# Reshaping an antibody Fv against a Cro/C1-type HTH domain

The starting design was an antibody Fv modelled against a Cro/C1-type helix-turn-helix (HTH) DNA-binding domain protein, whose sequence here may be only one domain of the protein.

Target: MLMVVDIKLREILEKRGHSGKPYRQLAQEIGISHVPLWKMLNGEPYNPSLEMLDKICTFLRCQPGDILRRRR

Starting Fv: VH: QVQLVQSGAEVKKPGASVKVSCKASGYTFTSYTINWVRQAPGQGLEWMGLINPATGGTNYAQKLQGRVTMTTDTSTSTAYMELRSLRSDDTAVYYCARAEGPKGFAYWGQGTLVTVSS VL: DIQMTQSPSSLSASVGDRVTITCKASQNIADPLGWYQQKPGKAPKRLIYSGNTLQSGVPSRFSGSGSGTEFTLTISNLQPEDFATYYCQQNYPRPFTFGQGTKLEIK

Structure prediction before any mutation:
């Protein structure tokens, strides 16, 4: 069954001025593991935990709904 | 053991389309993206794009945007790359490869030669 | 887009030599860089990932170093089977880009 929820993390990071950072530096600043971050940025299958979403939202000063988008 | 087996060579005329298949085995197909990479004769490797089989989400190289479509059939664990409006400079070997996150590509198909000639 | 510039484009060397291939990124990528070996008619073979981690089954005479914008592949004690074309590839961000290749030929 296809998952229909997209992770739009790359888009919000670019909007908030973080597009030039190496992904390991970005992972350290967010406080998450670099492999999960790489997957979310590059479209590889990944299901983030609520804890991970909380850390990302804290860093970006955003809501989970800014990161997650359900396709029809 | 992970294996990617591609469809056979194709000869096409300019303006036509080609659809290359890549059948995966030995792993959970929906857990990894399939990337497509091409190589013109005597030239280097060029990343074309990727598809996430779990979502159907795609990302294409900008120069190919509008001409390429990548799809999957999860019931047969097969990825497809279709390139339309073919030109002679699309003559290349086309590879599928399975991404391993930031580690890049350890598993590649055998390659499919597509020749575009008038 | 990140451009990966390899140098040299080709080199000739003898069995037993030590050779170095350099790959420069147009911006800081830290370390998601791979090195691939390709022989004629074959798919590329991953040698090194994450800048310096040797793929299982690859001889230890291959080594990678560097981070940020500059990366090197070193082949010590060159063997006949090492004559091939070598590519670096950056794996963050998209689009994933390859260097133009370095052809290593027997002298």
């Amino acid at each position: 069954m296809l998952m229909v929820v997209d992770i739009k993390l790359r888009e919000i990071l670019e909007k908030r001025g973080h597009s030039g950072k190496p992904y390991r530096q970005l992972a350290q600043e967010i406080g998450i593991s670099h492999v999960p971050l790489w997957k979310m940025l590059n479209g590889e299958p990944y299901n983030p935990s609520l804890e991970m979403l909380d850390k990302i939202c804290t860093f970006l000063r955003c809501q989970p709904g800014d990161i997650l988008r359900r396709r029809r | 053991q992970v294996q990617l087996v591609q469809s056979g060579a194709e000869v096409k005329k300019p303006g036509a389309s080609v659809k290359v298949s890549c059948k995966a085995s030995g792993y959970t197909f929906t857990s990894y993206t399939i990337n497509w990479v091409r190589q013109a004769p005597g030239q280097g490797l060029e990343w074309m794009g990727l598809i996430n089989p779990a979502t159907g989400g795609t990302n294409y190289a900008q120069k190919l945007q509008g001409r390429v479509t990548m799809t999957t059939d999860t019931s047969t664990s097969t990825a497809y790359m279709e390139l339309r409006s073919l030109r002679s400079d699309d003559t290349a070997v086309y590879y599928c490869a399975r991404a391993e996150g930031p580690k890049g590509f350890a598993y590649w198909g055998q390659g499919t030669l597509v020749t575009v000639s008038s | 887009d990140i451009q990966m510039t390899q140098s040299p484009s080709s080199l000739s060397a003898s069995v037993g030599d030590r050779v170095t291939i350099t790959c420069k990124a147009s911006q800081n990528i830290a370390d998601p860089l791979g090195w691939y070996q390709q022989k004629p008619g074959k798919a590329p073979k991953r040698l090194i990932y994450s800048g310096n981690t040797l793929q299982s089954g690859v001889p230890s005479r291959f080594s990678g170093s560097g981070s940020g914008t500059e990366f090197t592949l070193t082949i010590s004690n060159l063997q006949p089977e090492d004559f091939a074309t070598y590519y670096c590839q950056q794996n963050y961000p998209r689009p994933f880009t390859f260097g133009q290749g370095t052809k290593l030929e027997i002298k």

Every structure and effect on binding below is a computed estimate, and none was measured. Numbering runs sequentially along each chain, and binder residues carry the label VH or VL.

CDR-H1 and CDR-H2 lay along the target's Gly43–Glu44–Pro45 loop, with CDR-H2 also reaching target Met3 and Arg71. VH Pro102, in CDR-H3, rested on target Val35 and Trp38. CDR-L3 covered target Trp38, Leu41 and Asn42, while CDR-L1 faced target Tyr23 and formed a salt bridge to target Arg24. This design was the first running best.

## VL p.Ala30Glu

The bottom line on VL p.Ala30Glu was improved predicted binding. The CDR-L1 alanine had only grazed target Pro22. Glutamate lay against target Pro22 and Arg24 and hydrogen-bonded to the backbone of Tyr23, Arg24 and Gln25. A carboxylate suits the free backbone NH groups at the start of a helix, which probably outweighed lost packing between VL Asn91 and target Trp38. This variant became the running best.

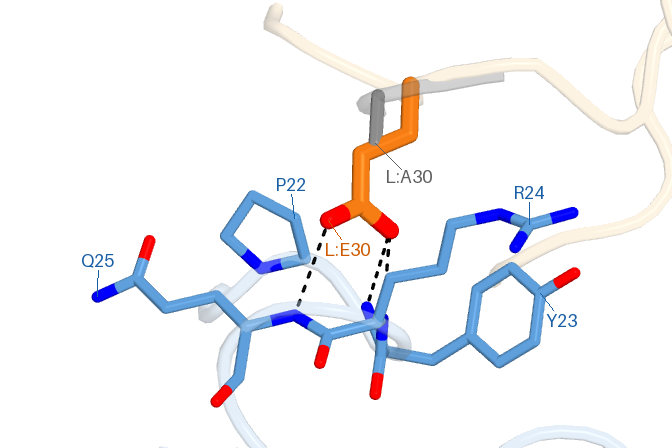
VL p.Ala30Glu beside target Pro22 to Gln25, with the old side chain in gray, the new in orange and target residues in blue. Only one of the repeated predictions is pictured each time, with dashes for its possible hydrogen bonds; the text counts only contacts that most of the models share.

## VH p.Ser31Gly/p.Thr55Val/p.Gly101Tyr

This triple variant was expected to come out far behind the running best. VH Thr55 had made a backbone hydrogen bond to target Arg71, VH Ser31 had brushed target Pro45, and VH Gly101 had skimmed target Trp38 and Glu44. The new complex could not be modelled reliably, leaving no contacts to interpret and no single mutation to blame.

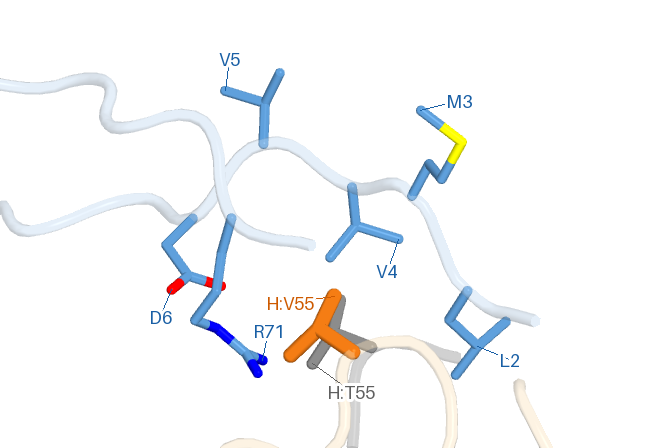
VH p.Thr55Val with target Leu2 to Asp6 and Arg71.

## VH p.Asn52Gly

Relative to the running best, VH p.Asn52Gly weakened the predicted interaction. The CDR-H2 asparagine had leaned on target Pro45 and hydrogen-bonded to the backbone of target Gly43. Glycine kept no stable contact, and VL Arg94 also lost its bond to the target's Leu41 backbone. Removing the side chain probably left this target loop less well supported.

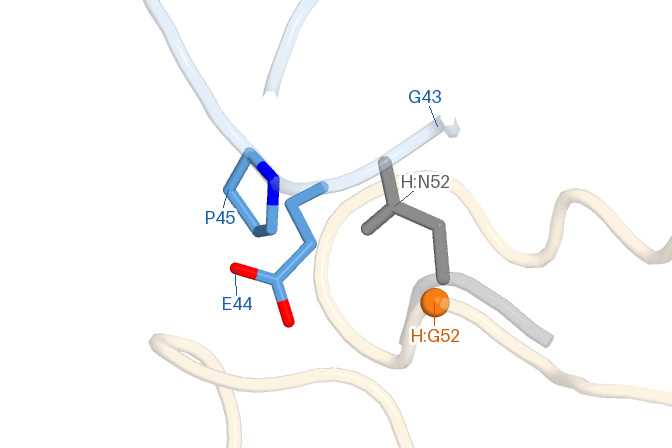
VH p.Asn52Gly with target Gly43, Glu44 and Pro45.

## VH p.Ser31Met

For VH p.Ser31Met, the verdict was no real change in predicted binding. Serine and methionine alike made only glancing contact with target Pro45. At this edge of CDR-H1, a longer hydrophobic side chain apparently found nothing more to cover, so serine stayed.

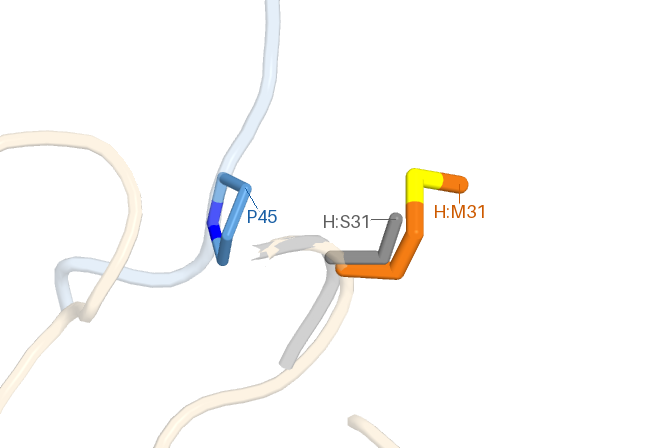
VH p.Ser31Met near target Pro45.

## VL p.Asn28Val

If tested, VL p.Asn28Val was predicted to fall behind the running best. The CDR-L1 asparagine had rested against target Pro22, whereas valine made no lasting contact. VL Tyr92 also left that proline, and backbone-mediated bonds from VL Glu30 to target Gln25 and VL Arg94 to target Arg10 disappeared. New contacts with target Tyr23 and Asn42 apparently did not compensate.

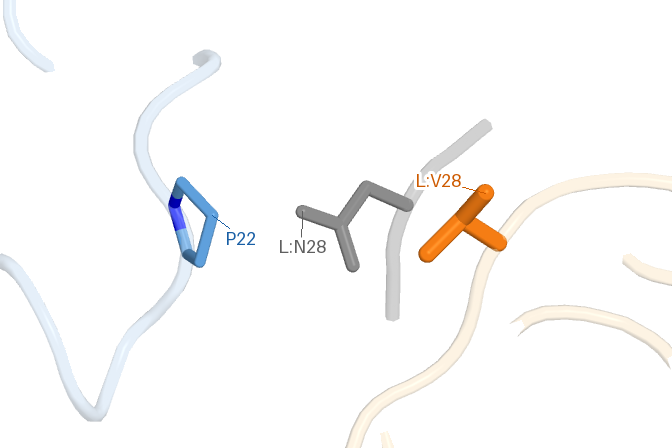
VL p.Asn28Val near target Pro22.

## VH p.Thr33Ser

Compared with the running best, VH p.Thr33Ser strengthened the modelled interaction. The CDR-H1 threonine had packed against target Glu44 and hydrogen-bonded to it. Serine gave up the packing, kept the bond and added another through its own backbone. Shedding the methyl group may have let the glutamate settle closer. Although VH Asn52 lost its bond to target Gly43, this variant became the running best.

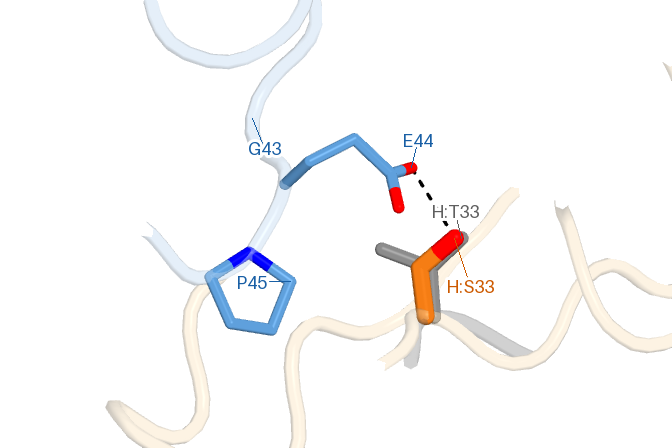
VH p.Thr33Ser with target Gly43, Glu44 and Pro45.

## VH p.Ala54Ser

The upshot of VH p.Ala54Ser was essentially unaffected predicted binding. The CDR-H2 alanine had sat against target Pro45, while serine lightly brushed target Leu2, Val4 and Pro45. The added hydroxyl found no hydrogen-bond partner on this nonpolar patch, and the running best was unchanged.

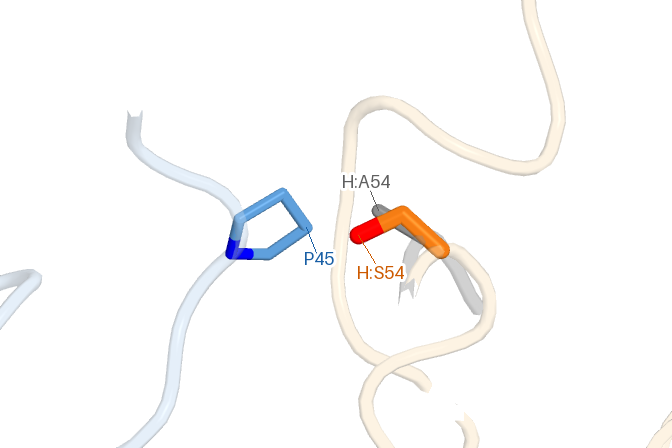
VH p.Ala54Ser near target Pro45.

## VH p.Thr30Ile/p.Gly101Gln and VL p.Tyr92His

This combination was expected to trail the running best. VH Ile30, like the threonine, hardly reached target Pro45. VH Gln101 pressed against target Trp38 and Glu44, where glycine had only skimmed Trp38. VL His92 kept tyrosine's contacts with target Tyr23, Trp38 and Leu41, lost Pro22 and gained a hydrogen bond to Asn42.

Nearby, VL Glu30 shifted its packing from target Arg24 to Tyr23, and CDR-H2 shifted toward target Met3. Crowding by the glutamine or reduced coverage by the smaller ring could have contributed, but neither was isolated.

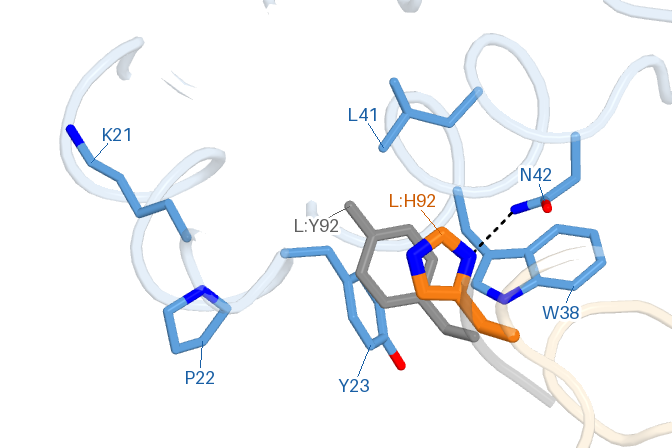
VL p.Tyr92His with target Pro22, Tyr23, Trp38, Leu41 and Asn42.

## VH p.Ser31Val/p.Asn52Gln/p.Gly101Met

Relative to the running best, these mutations made the predicted interaction much weaker. Beforehand, VH Asn52 had rested on target Pro45, with VH Ser31 at that proline's fringe and VH Gly101 just reaching target Trp38. Afterwards, no dependable binding arrangement emerged. Each substitution added bulk, so crowding was plausible, though its source was unresolved.

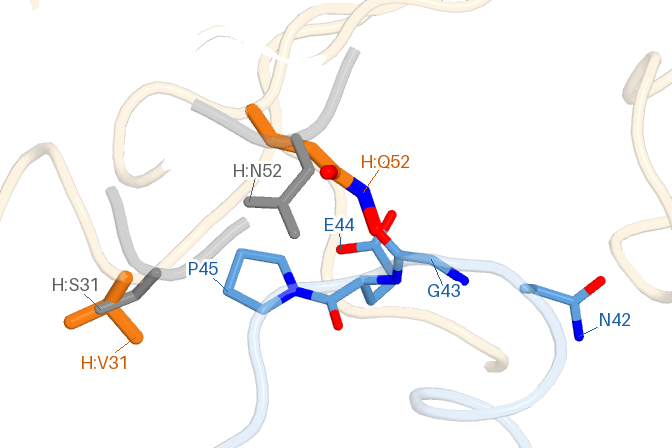
VH p.Asn52Gln and p.Ser31Val with target Asn42 to Pro45.

## VH p.Ala54Ser and VL p.Pro32Asp/p.Pro93Val

The net result of this set was better predicted binding. In CDR-L1, VL Pro32 had simply packed against target Tyr23. Aspartate kept that contact, added a hydrogen bond to it and formed a salt bridge with target Arg24. VL Val93, like the proline, stayed peripheral near target Asn42, and VH Ser54 loosened the contact with target Pro45.

VL Glu30 also gained a salt bridge to target Arg24 while losing its bond to Gln25, and VL Tyr92 traded packing against target Pro22 for hydrogen bonds to Tyr23 and Trp38. Since the VH mutation had been neutral alone, the gain probably came from the VL pair, although its members were not separated. All three entered the running best.

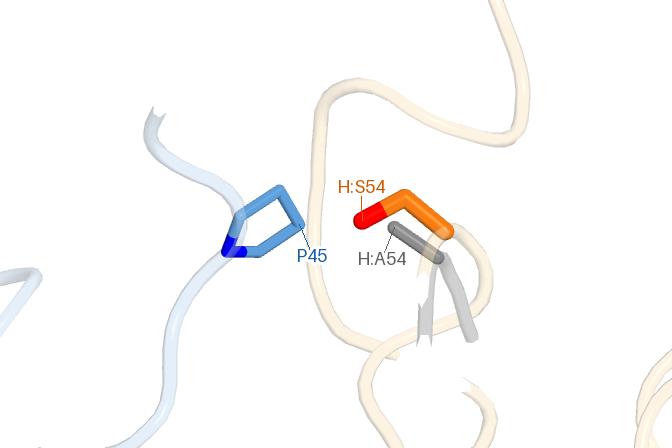
VH p.Ala54Ser beside target Pro45.

## VH p.Ser31Val/p.Tyr32Leu/p.Gly101Trp

In a test, this variant was predicted to land far behind the running best. VH positions 31 and 32 remained marginal near target Pro45. VH Trp101 spread across target Tyr23, His34, Val35 and Trp38, far beyond glycine's light touch. However, VH Pro102 lost target Val35 and Trp38, and VL Glu30 lost target Pro22. The large ring may have displaced existing contacts, though it was not tried alone.

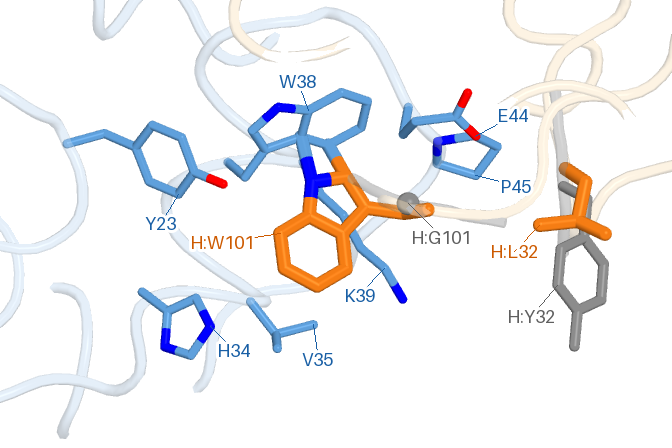
VH p.Gly101Trp and p.Tyr32Leu with target Tyr23, His34, Val35, Trp38, Glu44 and Pro45.

## VH p.Pro53Met

Against the running best, VH p.Pro53Met left the modelled interaction neither stronger nor weaker. The CDR-H2 proline had grazed target Pro45, and methionine merely added a light touch on target Leu2. VH Asn52 regained its bond to target Gly43 and VH Ser54 settled against target Pro45, without a net benefit. Proline was retained.

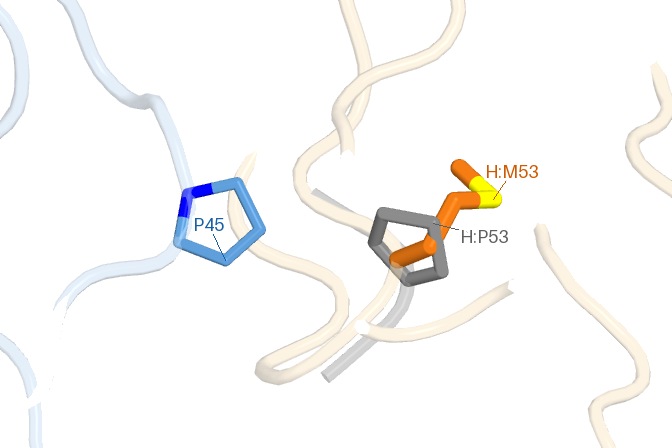
VH p.Pro53Met near target Pro45.

## VH p.Ser33Tyr/p.Gly56Gln and VL p.Asp32Tyr

The bottom line on this trio was much poorer predicted binding. VH Tyr33 replaced serine's bonds to target Glu44 with bonds to the Gly43 and Glu44 backbone, covering the loop while VH Asn52 lost target Pro45. VH Gln56 lost glycine's faint contacts with target Leu2 and Arg71.

VL Tyr32 reached target Tyr23, His34 and Trp38, hydrogen-bonding to His34, but gave up aspartate's salt bridge to Arg24. VL Glu30 lost its bridge too. Broader aromatic contact apparently could not replace charge pairing, though the mutations' individual shares were unknown.

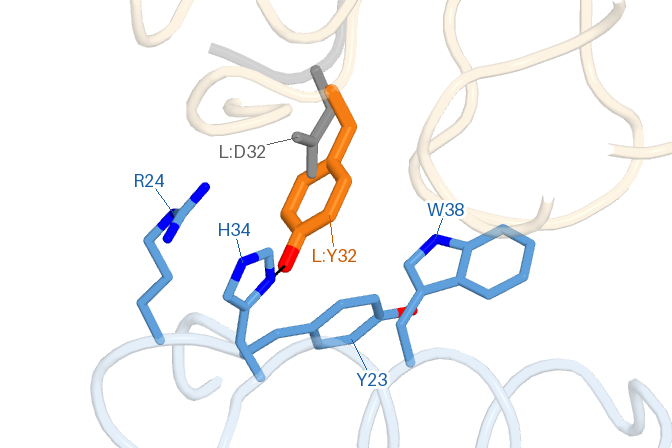
VL p.Asp32Tyr with target Tyr23, Arg24, His34 and Trp38.

## VL p.Asp31Tyr/p.Val93Gln/p.Arg94Phe

This variant was expected to come out ahead of the running best. VL Tyr31 exchanged aspartate's salt bridge to target Arg24 for packing and a hydrogen bond, leaving VL Glu30 and Asp32 to pair with the charge. VL Gln93 remained as peripheral as valine.

In CDR-L3, VL Arg94 had sat close to the like-charged target Arg10. Phenylalanine removed that pairing and kept the packing and backbone hydrogen bond to target Asn42, while losing the bond to Leu41. VH Pro102 also left target Val35. Relieved repulsion and better coverage of Arg24 were both plausible causes, and the three mutations joined the running best together.

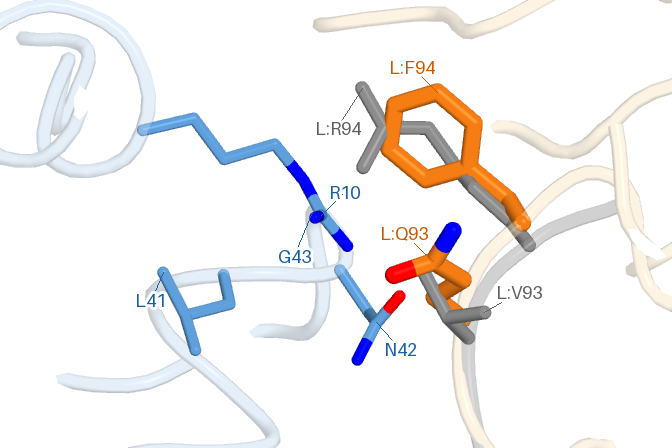
VL p.Arg94Phe and p.Val93Gln with target Arg10, Leu41, Asn42 and Gly43.

## VH p.Thr55Trp

Relative to the running best, VH p.Thr55Trp greatly weakened the predicted interaction. The CDR-H2 threonine had nestled against target Met3 and made a backbone hydrogen bond to target Arg71. Tryptophan lost both, lying instead across target Val4, Asp6 and Arg71. Its bulk probably unseated the loop, and new bonds from VH Asn52 and Asn59 to the target backbone did not make up for it.

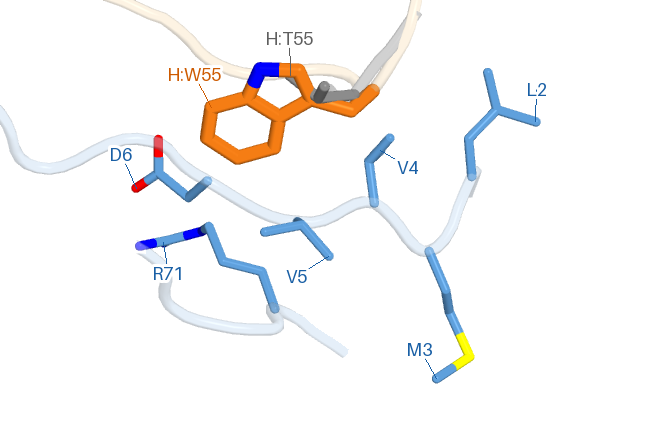
VH p.Thr55Trp with target Leu2 to Asp6 and Arg71.

## VH p.Gly101Ile

For VH p.Gly101Ile, the outcome was far poorer predicted binding. Glycine had scarcely touched target Trp38, yet with isoleucine the complex could no longer be placed with confidence. This lone mutation suggested that CDR-H3 needed glycine's small size or backbone freedom, consistent with the earlier variants carrying tyrosine, glutamine, methionine or tryptophan here.

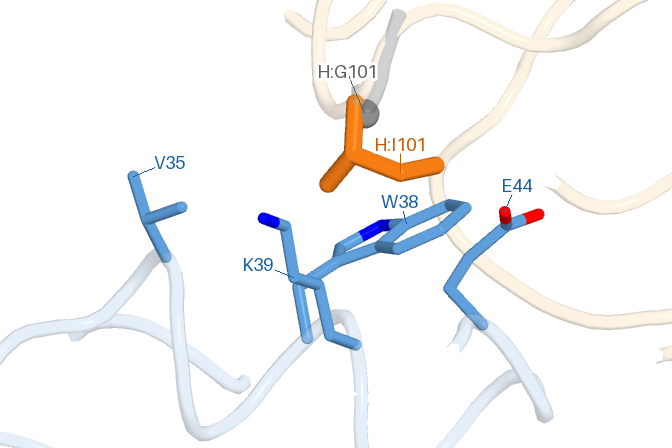
VH p.Gly101Ile with target Val35, Trp38, Lys39 and Glu44.

## VH p.Ser54Lys

If tested, VH p.Ser54Lys was predicted to finish level with the running best. Lysine kept serine's backbone-to-backbone hydrogen bond with target Met3 and added packing against target Pro45, while VL Tyr92 gained a bond to target Asn42. A main-chain interaction can survive side-chain changes, which may explain why alanine, serine and lysine all fitted. Serine stayed.

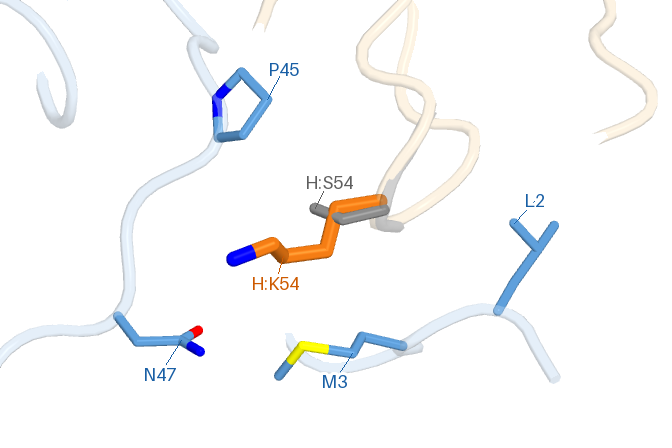
VH p.Ser54Lys with target Leu2, Met3, Pro45 and Asn47.

## VH p.Gly56Asn

Compared with the running best, VH p.Gly56Asn left the computed interaction about as strong. The CDR-H2 glycine had brushed target Leu2 and Arg71, whereas asparagine rested against Leu2. A polar amide on a hydrophobic residue at the rim probably offered little, and the mutation was not kept.

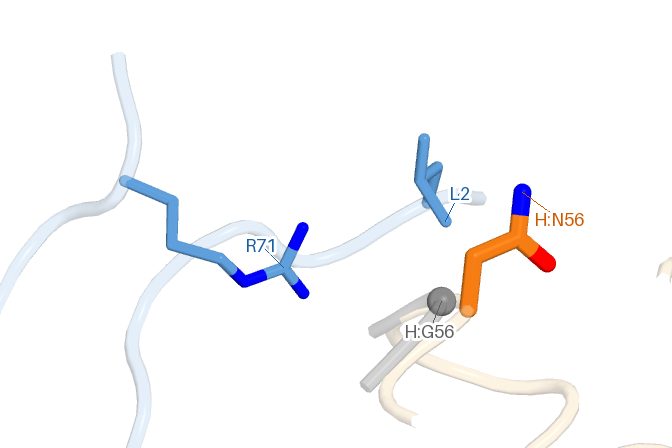
VH p.Gly56Asn with target Leu2 and Arg71.

## The final design

The best design overall came from the VL p.Asp31Tyr/p.Val93Gln/p.Arg94Phe variant. Relative to the start, it carried VH p.Thr33Ser/p.Ala54Ser and VL p.Ala30Glu/p.Asp31Tyr/p.Pro32Asp/p.Pro93Gln/p.Arg94Phe. Its predicted binding was far better, and its interface was modelled with confidence.

Final Fv: VH: QVQLVQSGAEVKKPGASVKVSCKASGYTFTSYSINWVRQAPGQGLEWMGLINPSTGGTNYAQKLQGRVTMTTDTSTSTAYMELRSLRSDDTAVYYCARAEGPKGFAYWGQGTLVTVSS VL: DIQMTQSPSSLSASVGDRVTITCKASQNIEYDLGWYQQKPGKAPKRLIYSGNTLQSGVPSRFSGSGSGTEFTLTISNLQPEDFATYYCQQNYQFPFTFGQGTKLEIK

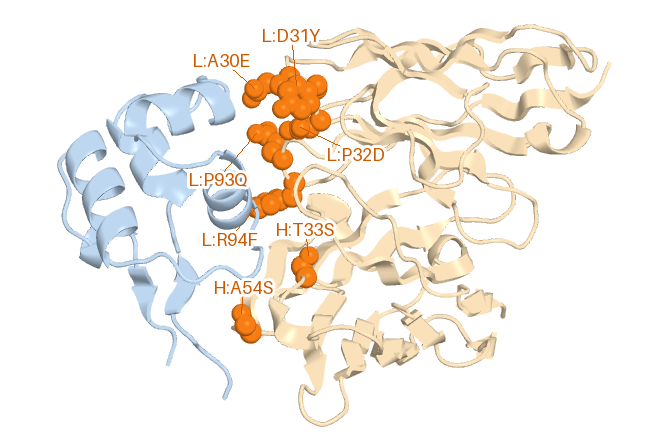
The final complex, with the target in pale blue, the binder in pale orange and side chains that differ from the start as orange spheres.

## What this target wants from a binder

Around target Tyr23 and Arg24, the predictions favored an acidic CDR-L1, with VL Glu30 meeting the start of the helix and VL Asp32 sharing the arginine. VL Tyr31 fitted between them, and VL Asn28 was preferred to valine. Across target Trp38 and Asn42, the favored design used aromatic VL Tyr92, Phe94 and Phe96, supported by VH Pro102 and the backbone of VL Asn91, with no positive charge beside target Arg10. Of these, only the glutamate's benefit and the asparagine preference at VL position 28 were isolated.

In VH, the predictions favored compact side chains: Ser33 bonding to target Glu44, Asn52 against target Pro45, Thr55 beside target Met3 and Arg71, and Gly101 near target Trp38. VH positions 31, 53, 54 and 56 tolerated the single substitutions tried but gained nothing from them. The changes to avoid, by these predictions, were adding a side chain at VH position 101, placing a large ring at VH position 55, stripping the side chain from VH Asn52 and, less certainly, leaving target Arg24 without its acidic partners.